The target was an HPt domain-containing protein from Nitrospira; the sequence used may cover only one domain.

Target sequence: MSEYAAILDLPAALNRLDGDKELFLTLAGMFLERTVQDIVSIRAALDAHDLPRLAKEAHRLKGSAMEFCAAPMVEAAKQLEHSARSGVANDMSVLYGTMQQELDRLTTALEAIIHTGFPE

Starting binder, a 118-residue nanobody: QVQLVESGGGLVQAGGSLRLSCAASGSISDSPNLGWYRQAPGKQRDFLAVIFPLGSTRYADSVKGRFTISRDNAKNTAYLQMNSLKVEDTAVYYCAALELDDGLHYYWGQGTQVTVSS

Folding the sequences together gives this model.
């Protein structure tokens, strides 16, 4: 089963939860509800050049994505967090765009799992 | 430290209704994810329902249409309205608070007994 493998390691994510599919779906719902506000908060910090806030928000999103074993999303959030903490902001808008892309991929996969069930 | 206090349990005849309450307090977010679980003797704790801060919900298939979860965000309180109760609904009902911040955290209440008699 590899339908979502480019987005998250679903077997690993379930294993972290001792195979508890209902808990996984609950966490997915929690993530989906929060993510609209997360994007707004990150964009606001970027626009205000508030690097400590940007780093904090990116770190928070990174930790959430780790619960789903979503390596591409984790890496995108990590790159944005690192850039914000270092103050070397050569292309922070590009890093934000990459993170937004990966977040959209992850949220789409989670929505599909919630509505159509776990893949075989 | 986080505290969850369930109330509203008791004895009810089959076909009847009960409303459970769960008040969350302590070192918890202003708007936690609140859920209800139950555990019958000798069985694992089963998920029933969760309500998210913005009001969306999830239900276990076994209780859809009979149970309704709601919340009062100002009080950090969730309610479980249980209708058309059956003898198999007899269990200890537990409130849970779940937070996803930089990782998953969850907390449990002590539980309230619901007994459905025929």
């Amino acid at each position: 089963m590899s339908e979502y493998a480019a987005i998250l390691d679903l077997p690993a994510a379930l294993n972290r939860l001792d195979g508890d599919k209902e808990l996984f779906l609950t966490l997915a719902g929690m993530f989906l509800e929060r993510t609209v506000q997360d994007i707004v908060s990150i964009r606001a910090a970027l626009d205000a050049h508030d690097l400590p806030r940007l780093a904090k928000e990116a770190h928070r999103l990174k930790g959430s994505a780790m619960e789903f074993c979503a390596a591409p999303m984790v890496e995108a959030a990590k790159q944005l967090e690192h850039s914000a903490r270092s103050g070397v902001a050569n292309d922070m808008s590009v890093l934000y765009g990459t993170m937004q892309q990966e977040l959209d991929r992850l949220t789409t996969a989670l929505e599909a799992i919630i509505h159509t069930g776990f893949p075989e | 430290q986080v505290q969850l206090v369930e109330s509203g349990g008791g004895l009810v005849q089959a076909g009847g209704s009960l409303r459970l309450s769960c008040a969350a307090s302590g070192s918890i977010s202003d708007s936690p994810n609140l859920g209800w679980y139950r555990q019958a003797p000798g069985k694992q704790r089963d998920f029933l329902a969760v309500i998210f801060p913005l009001g969306s919900t999830r239900y276990a298939d076994s209780v859809k249409g009979r149970f309704t979860i709601s919340r009062d965000n100002a009080k950090n309180t969730a309610y479980l309205q249980m209708n058309s109760l059956k003898v198999e609904d007899t269990a200890v009902y537990y409130c849970a608070a779940l937070e996803l911040d930089d990782g998953l955290h969850y907390y449990w209440g002590q539980g309230t007994q619901v007994t459905v008699s025929s």

The site lay on the target's helices, mainly across E22 to R34 and H59 to E67. Numbering is sequential along each chain and follows no antibody scheme. All structures, and all gains, losses and ties in binding, were computed rather than measured. Each step made replacements in the reference, the best binder up to that point, and was compared with it.

## Step 1: S56→L + R58→E

S56→L + R58→E, in CDR2, was expected to weaken the complex greatly. Binder S56 had hydrogen-bonded to target E33, while R58 formed a salt bridge with target E22 and lay against L25. The variant could not be placed reliably. Losing both polar links and setting an acid beside E22 probably contributed.

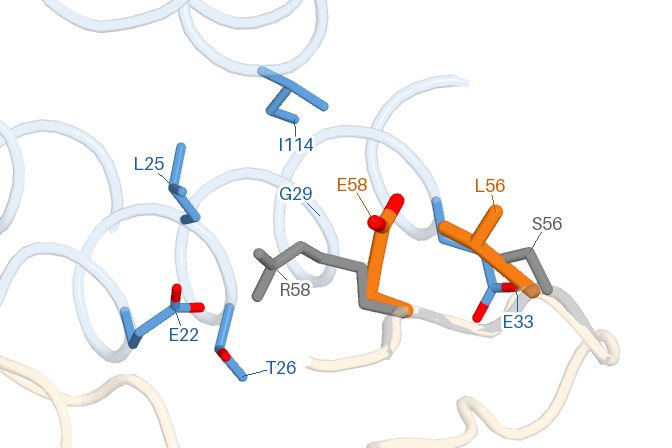
S56→L + R58→E laid onto the reference pose near target E22, L25 and E33, with old side chains gray, new ones orange and target residues blue. The close-ups each come from a single predicted structure, whose polar contacts are dashed; the description keeps to bonds found in a majority of the models.

## Step 2: L54→F + L100→D

The L54→F + L100→D variant was predicted to be far less able to bind. In CDR2, L54 had contacted target E33; in CDR3, L100 had rested on target F31 and S64. No dependable pose emerged, perhaps partly because aspartate is costly to bury in a largely nonpolar patch.

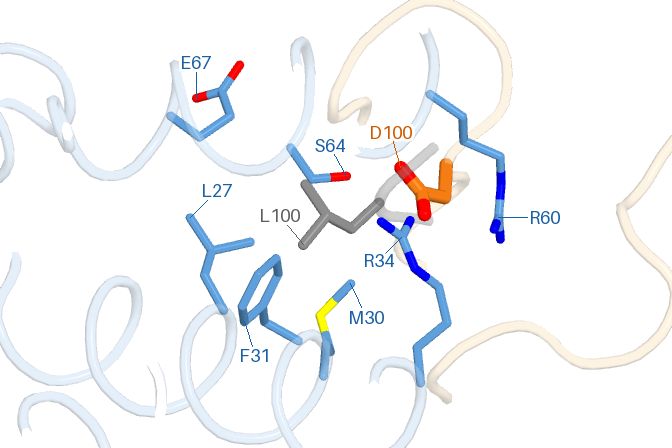
L100→D laid onto the reference pose near target F31, R34 and S64.

## Step 3: S56→K + L100→M

S56→K + L100→M lowered predicted affinity. Lysine only grazed target E33, where serine had made a hydrogen bond. Methionine reached target L27, M30 and F68 but left F31, and binder D101 lost its backbone hydrogen bond to target R34. The broader packing apparently did not repay these losses.

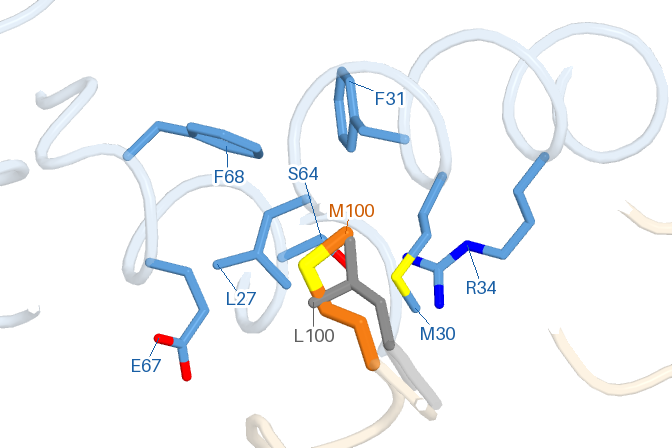
L100→M among target L27, M30, F31 and F68.

## Step 4: L54→N + L104→Y

With L54→N + L104→Y, the nanobody was modelled as a much looser binder than the reference. L104, in CDR3, had touched target L27 and made a backbone hydrogen bond to E67. Both leucines gave way to more polar residues, but without a trustworthy pose the cause stayed unclear.

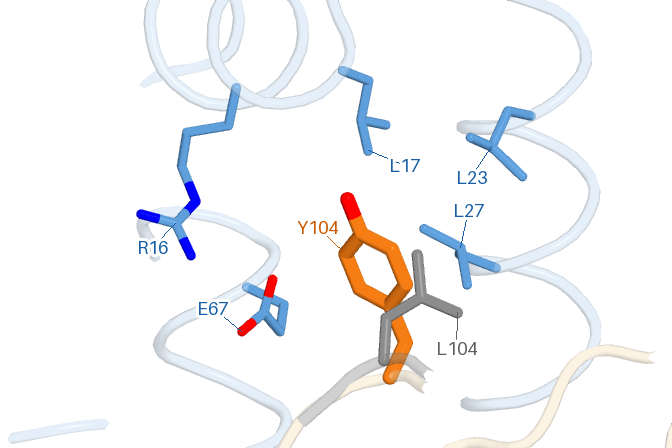
L104→Y near target L23, L27 and E67.

## Step 5: D101→N + D102→S

The computed effect of D101→N + D102→S was to weaken binding sharply. In CDR3, D101 had formed a salt bridge with target R60, which D102 only brushed. The variant had no reliable pose. Removing two negative charges may have reduced attraction to this basic part of the site.

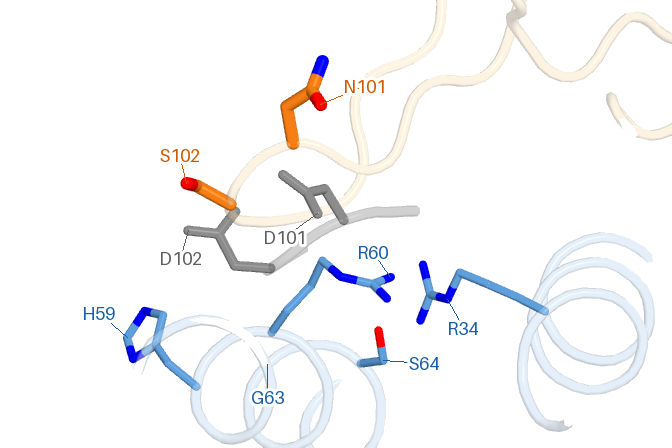
D101→N + D102→S near target R34, H59 and R60.

## Step 6: P53→A + D101→Y

P53→A + D101→Y was expected to leave the complex about as stable, and was not kept. Tyrosine lay against target R60 but gave up the salt bridge and the backbone bond to target R34. Alanine, in CDR2, gained a backbone hydrogen bond to target E33, which may have compensated.

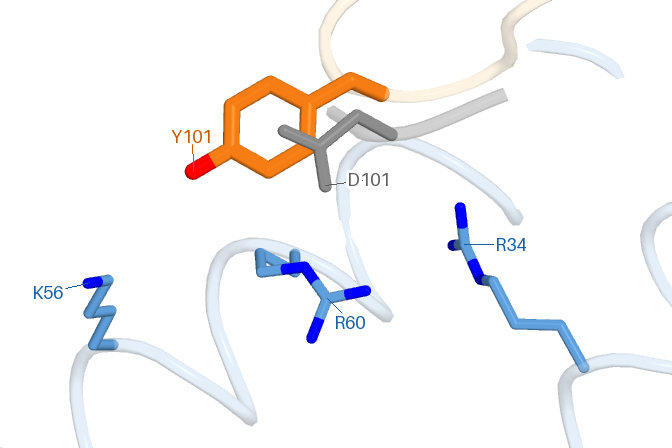
D101→Y near target R34, K56 and R60.

## Step 7: L100→Y + L104→I

The L100→Y + L104→I variant was predicted to bind far less well. These leucines had covered target F31, S64 and L27, and no credible pose remained. A bulky phenol and a side chain branched near the backbone may have fitted that surface poorly.

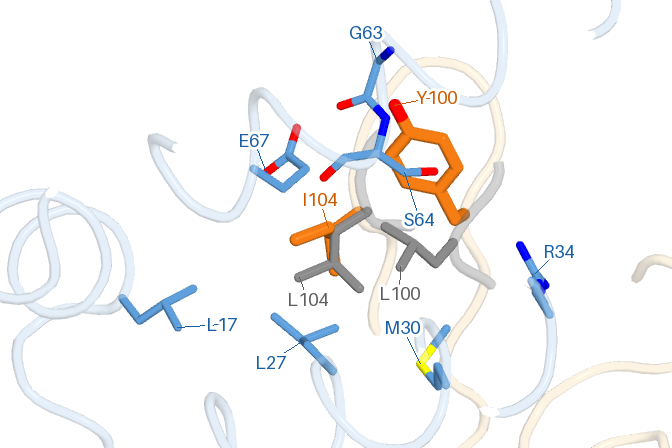
L100→Y + L104→I near target L27, M30, S64 and E67.

## Step 8: D30→N

D30→N, in CDR1, reduced computed affinity. Neither residue contacted the target steadily. Elsewhere, binder L54 lost its backbone hydrogen bond to target E33, while binder L100 gained contact with target M30. The effect was presumably indirect, since local contacts did not explain it.

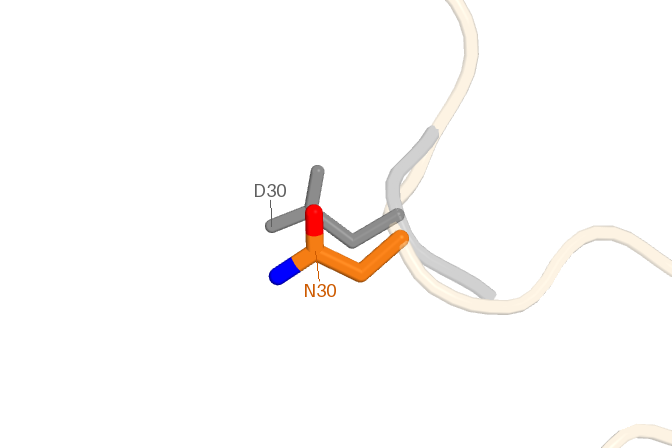
D30→N, with no target residue close enough to draw.

## Step 9: L98→Y + L100→F

L98→Y + L100→F gave a looser predicted binder than the reference. Y98, in CDR3, extended from target M30 to L23 and T26, while F100 exchanged target F31 and S64 for L27, M30 and E67. Binder D101 lost its polar links to target R34 and R60, as did binder L104 to target E67, suggesting that the rings displaced the loop.

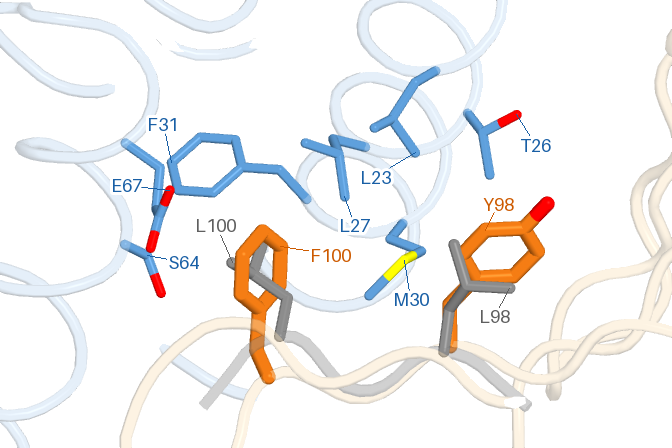
L98→Y + L100→F near target L23, T26, L27 and M30.

## Step 10: L98→M + L104→Q

The modelled effect of L98→M + L104→Q was much weaker binding. The leucines had lain against target M30 and L27, respectively, and the variant found no convincing placement. Glutamine's amide may have been ill suited to the nonpolar surface around L27.

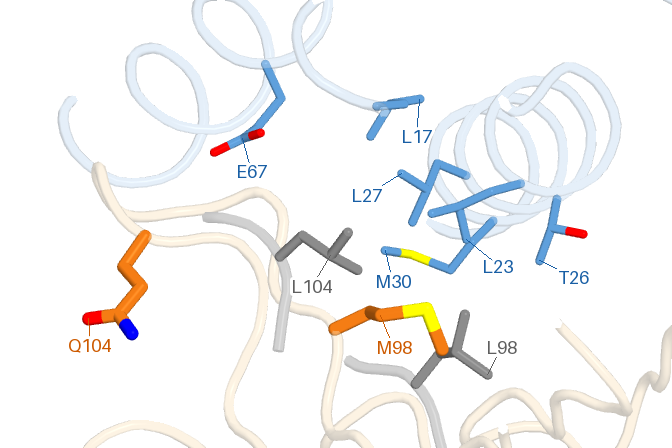
L98→M + L104→Q near target L27, M30 and E67.

## Step 11: G55→A + L100→I

G55→A + L100→I was expected to weaken the complex. G55, in CDR2, had only skimmed target E33, whereas L100 sat against target F31. The new pose was uncertain; either lost glycine flexibility or isoleucine's different branching could have been responsible.

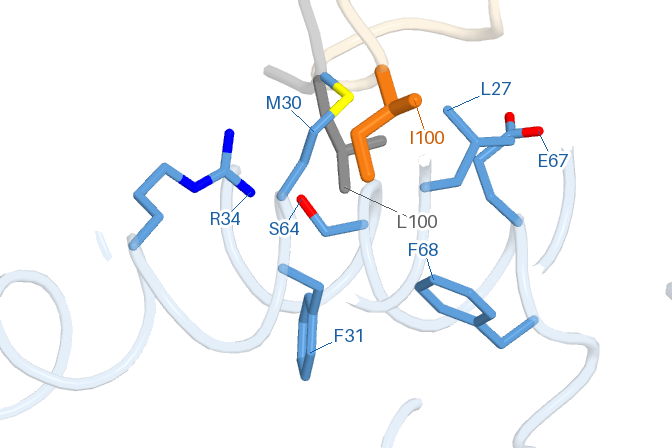
L100→I near target M30, F31 and S64.

## Step 12: S56→R + L104→I

The S56→R + L104→I variant was predicted to be much less able to bind. Arginine could in principle have replaced serine's hydrogen bond to target E33 with a salt bridge, but no reliable pose supported that. Its bulk, or altered packing by isoleucine at target L27, may have interfered.

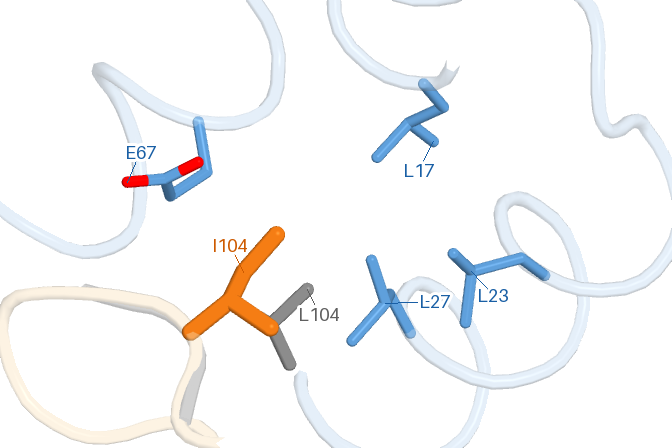
L104→I near target L23, L27 and E67.

## Step 13: L34→Y + L104→F

L34→Y + L104→F kept predicted affinity about level and was not carried forward. Binder position 34, in CDR1, made no lasting contact either way. Phenylalanine spread from target L27 onto M30, S64 and F68, but the backbone bond to E67 disappeared, as did CDR2's hydrogen bonds to target E33. Gains and losses may have cancelled.

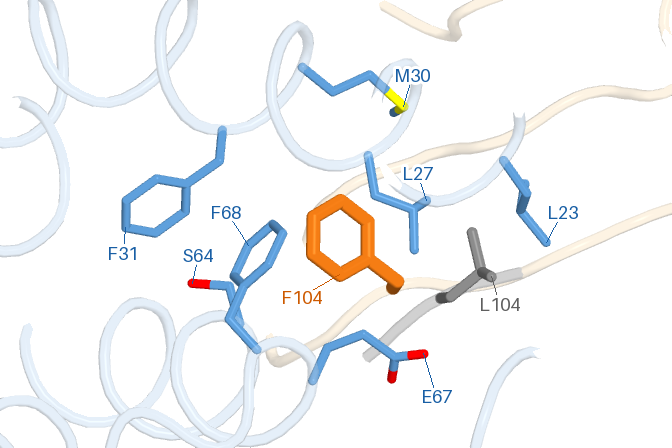
L104→F among target L27, M30, S64, E67 and F68.

## Step 14: P53→S

P53→S gave a tighter predicted binder, which became the reference. Proline had scarcely reached target E33; serine made a backbone hydrogen bond to it, plausibly through the amide hydrogen that proline lacks. Binder R58 gained a bond to the backbone of target E22, and binder L100 reached target M30, although binder F52 and S56 lost contacts with E33.

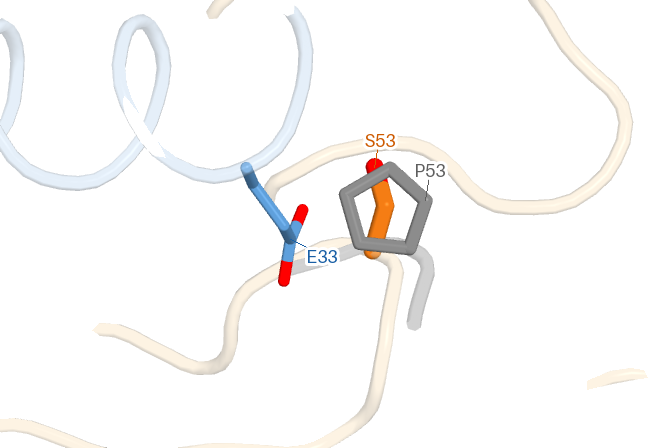
P53→S beside target E33.

## Step 15: R58→I + D102→W

The computed effect of R58→I + D102→W was to weaken binding greatly. Isoleucine still touched target L25 but lost arginine's polar links to E22 and T26. Tryptophan met target H59, while binder L100 slipped off target F31 and S64. As in step 1, losing arginine was a plausible but unisolated cause.

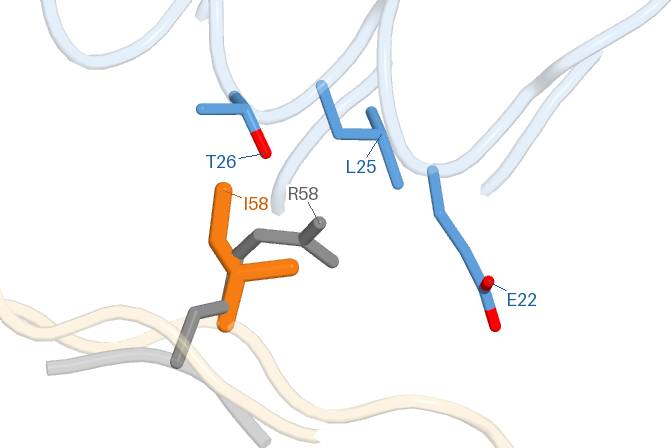
R58→I near target E22, L25 and T26.

## Step 16: N33→H + S53→T

N33→H + S53→T was expected to strengthen the complex, and both replacements entered the reference. Histidine, in CDR1, lay against target M30 as asparagine had, and threonine kept the backbone bond to target E33. These unchanged contacts left the gain unexplained.

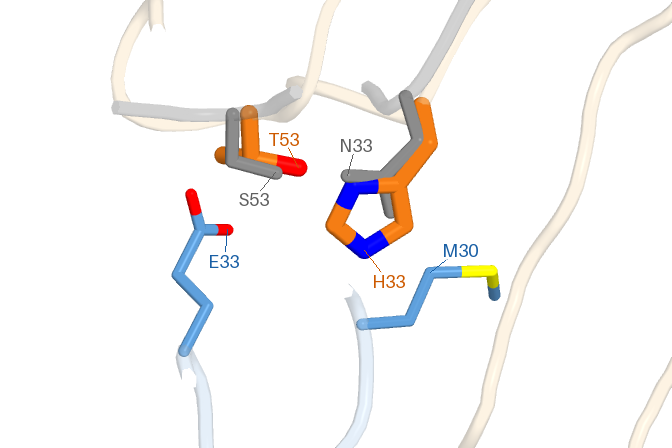
N33→H + S53→T beside target M30 and E33.

## Step 17: T53→S + L98→F

The T53→S + L98→F variant was predicted to bind better and became the reference. Serine preserved the backbone bond to target E33. Phenylalanine kept target M30 and added L23 and T26, while binder V50 lost contact with T26. Unlike in step 9, CDR3's polar links survived, so the ring's wider coverage may have paid off.

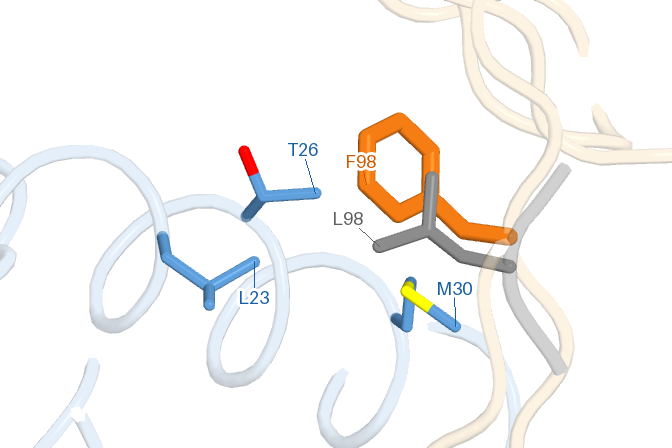
L98→F against target L23, T26 and M30.

## Step 18: H33→N + L54→Y

With H33→N + L54→Y, the nanobody was modelled as a far looser binder than the reference. Both positions kept their contacts, with target M30 and E33 respectively. Binder L104 lost touch with target M30, which hardly explained so large a drop.

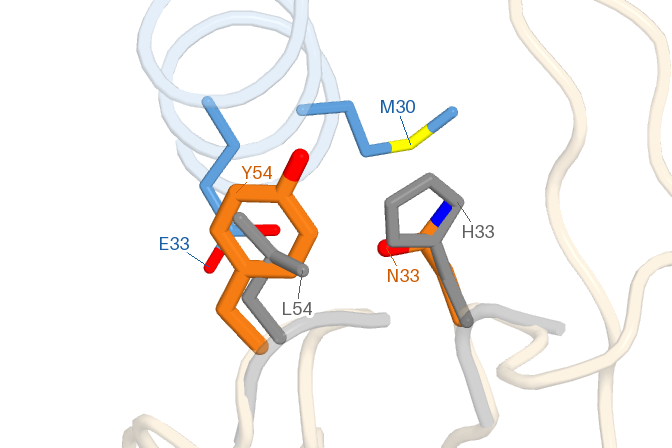
H33→N + L54→Y beside target M30 and E33.

## Step 19: S53→G + F98→L

The predicted effect of S53→G + F98→L was weaker binding. Glycine retained the backbone bond to target E33, but leucine gave up target L23 and T26. Binder V50 regained T26, while binder R58 lost its bond to it and binder L104 left target M30. Reduced packing, a more flexible CDR2, or both could have mattered.

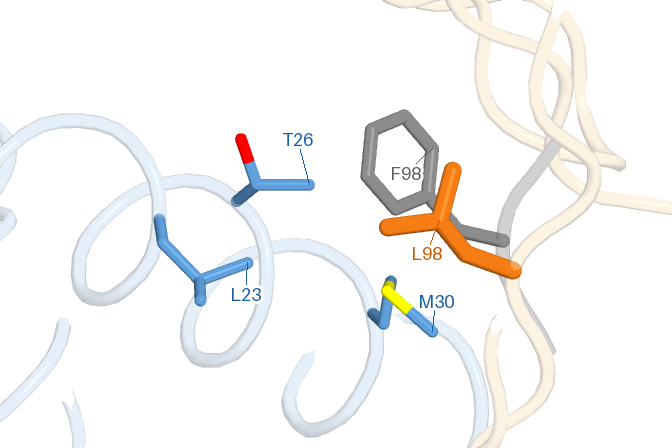
F98→L near target L23, T26 and M30.

## What the target wanted

The best design came from step 17. It carried N33→H + P53→S + L98→F and was predicted, with a confident interface, to bind far better than the starting nanobody.

Final sequence: QVQLVESGGGLVQAGGSLRLSCAASGSISDSPHLGWYRQAPGKQRDFLAVIFSLGSTRYADSVKGRFTISRDNAKNTAYLQMNSLKVEDTAVYYCAAFELDDGLHYYWGQGTQVTVSS

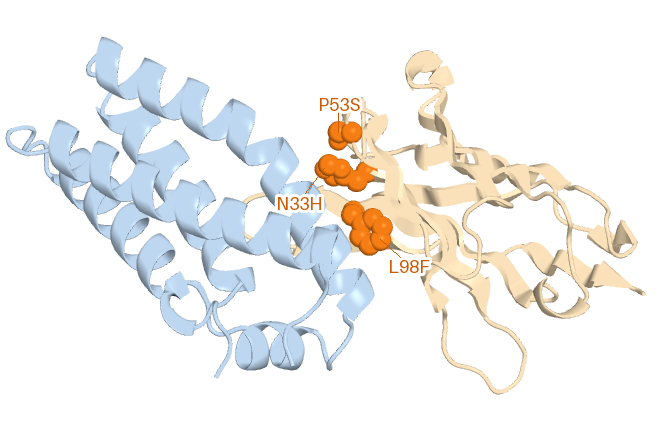
The final complex, with the target pale blue, the binder pale orange and side chains that differ from the start as orange spheres.

The predictions favored nonpolar cover over target L23, L27, M30 and F31, supplied by binder F98, L100 and L104, with H33 and F52 also against M30. Complementary charges flanked this core: binder R58 paired with target E22, and binder D101 with target R60. At binder position 53, every residue tried other than proline made a backbone hydrogen bond to target E33, and P53→S was the only predicted gain traced to a single replacement.

The predictions disfavored removing binder R58, neutralizing D30 or the D101 and D102 pair, enlarging S56, and replacing L54 or L100. At binder position 104, only phenylalanine stood in for leucine without a predicted loss. Most of these cautions came from paired replacements, so each position's own share remained uncertain.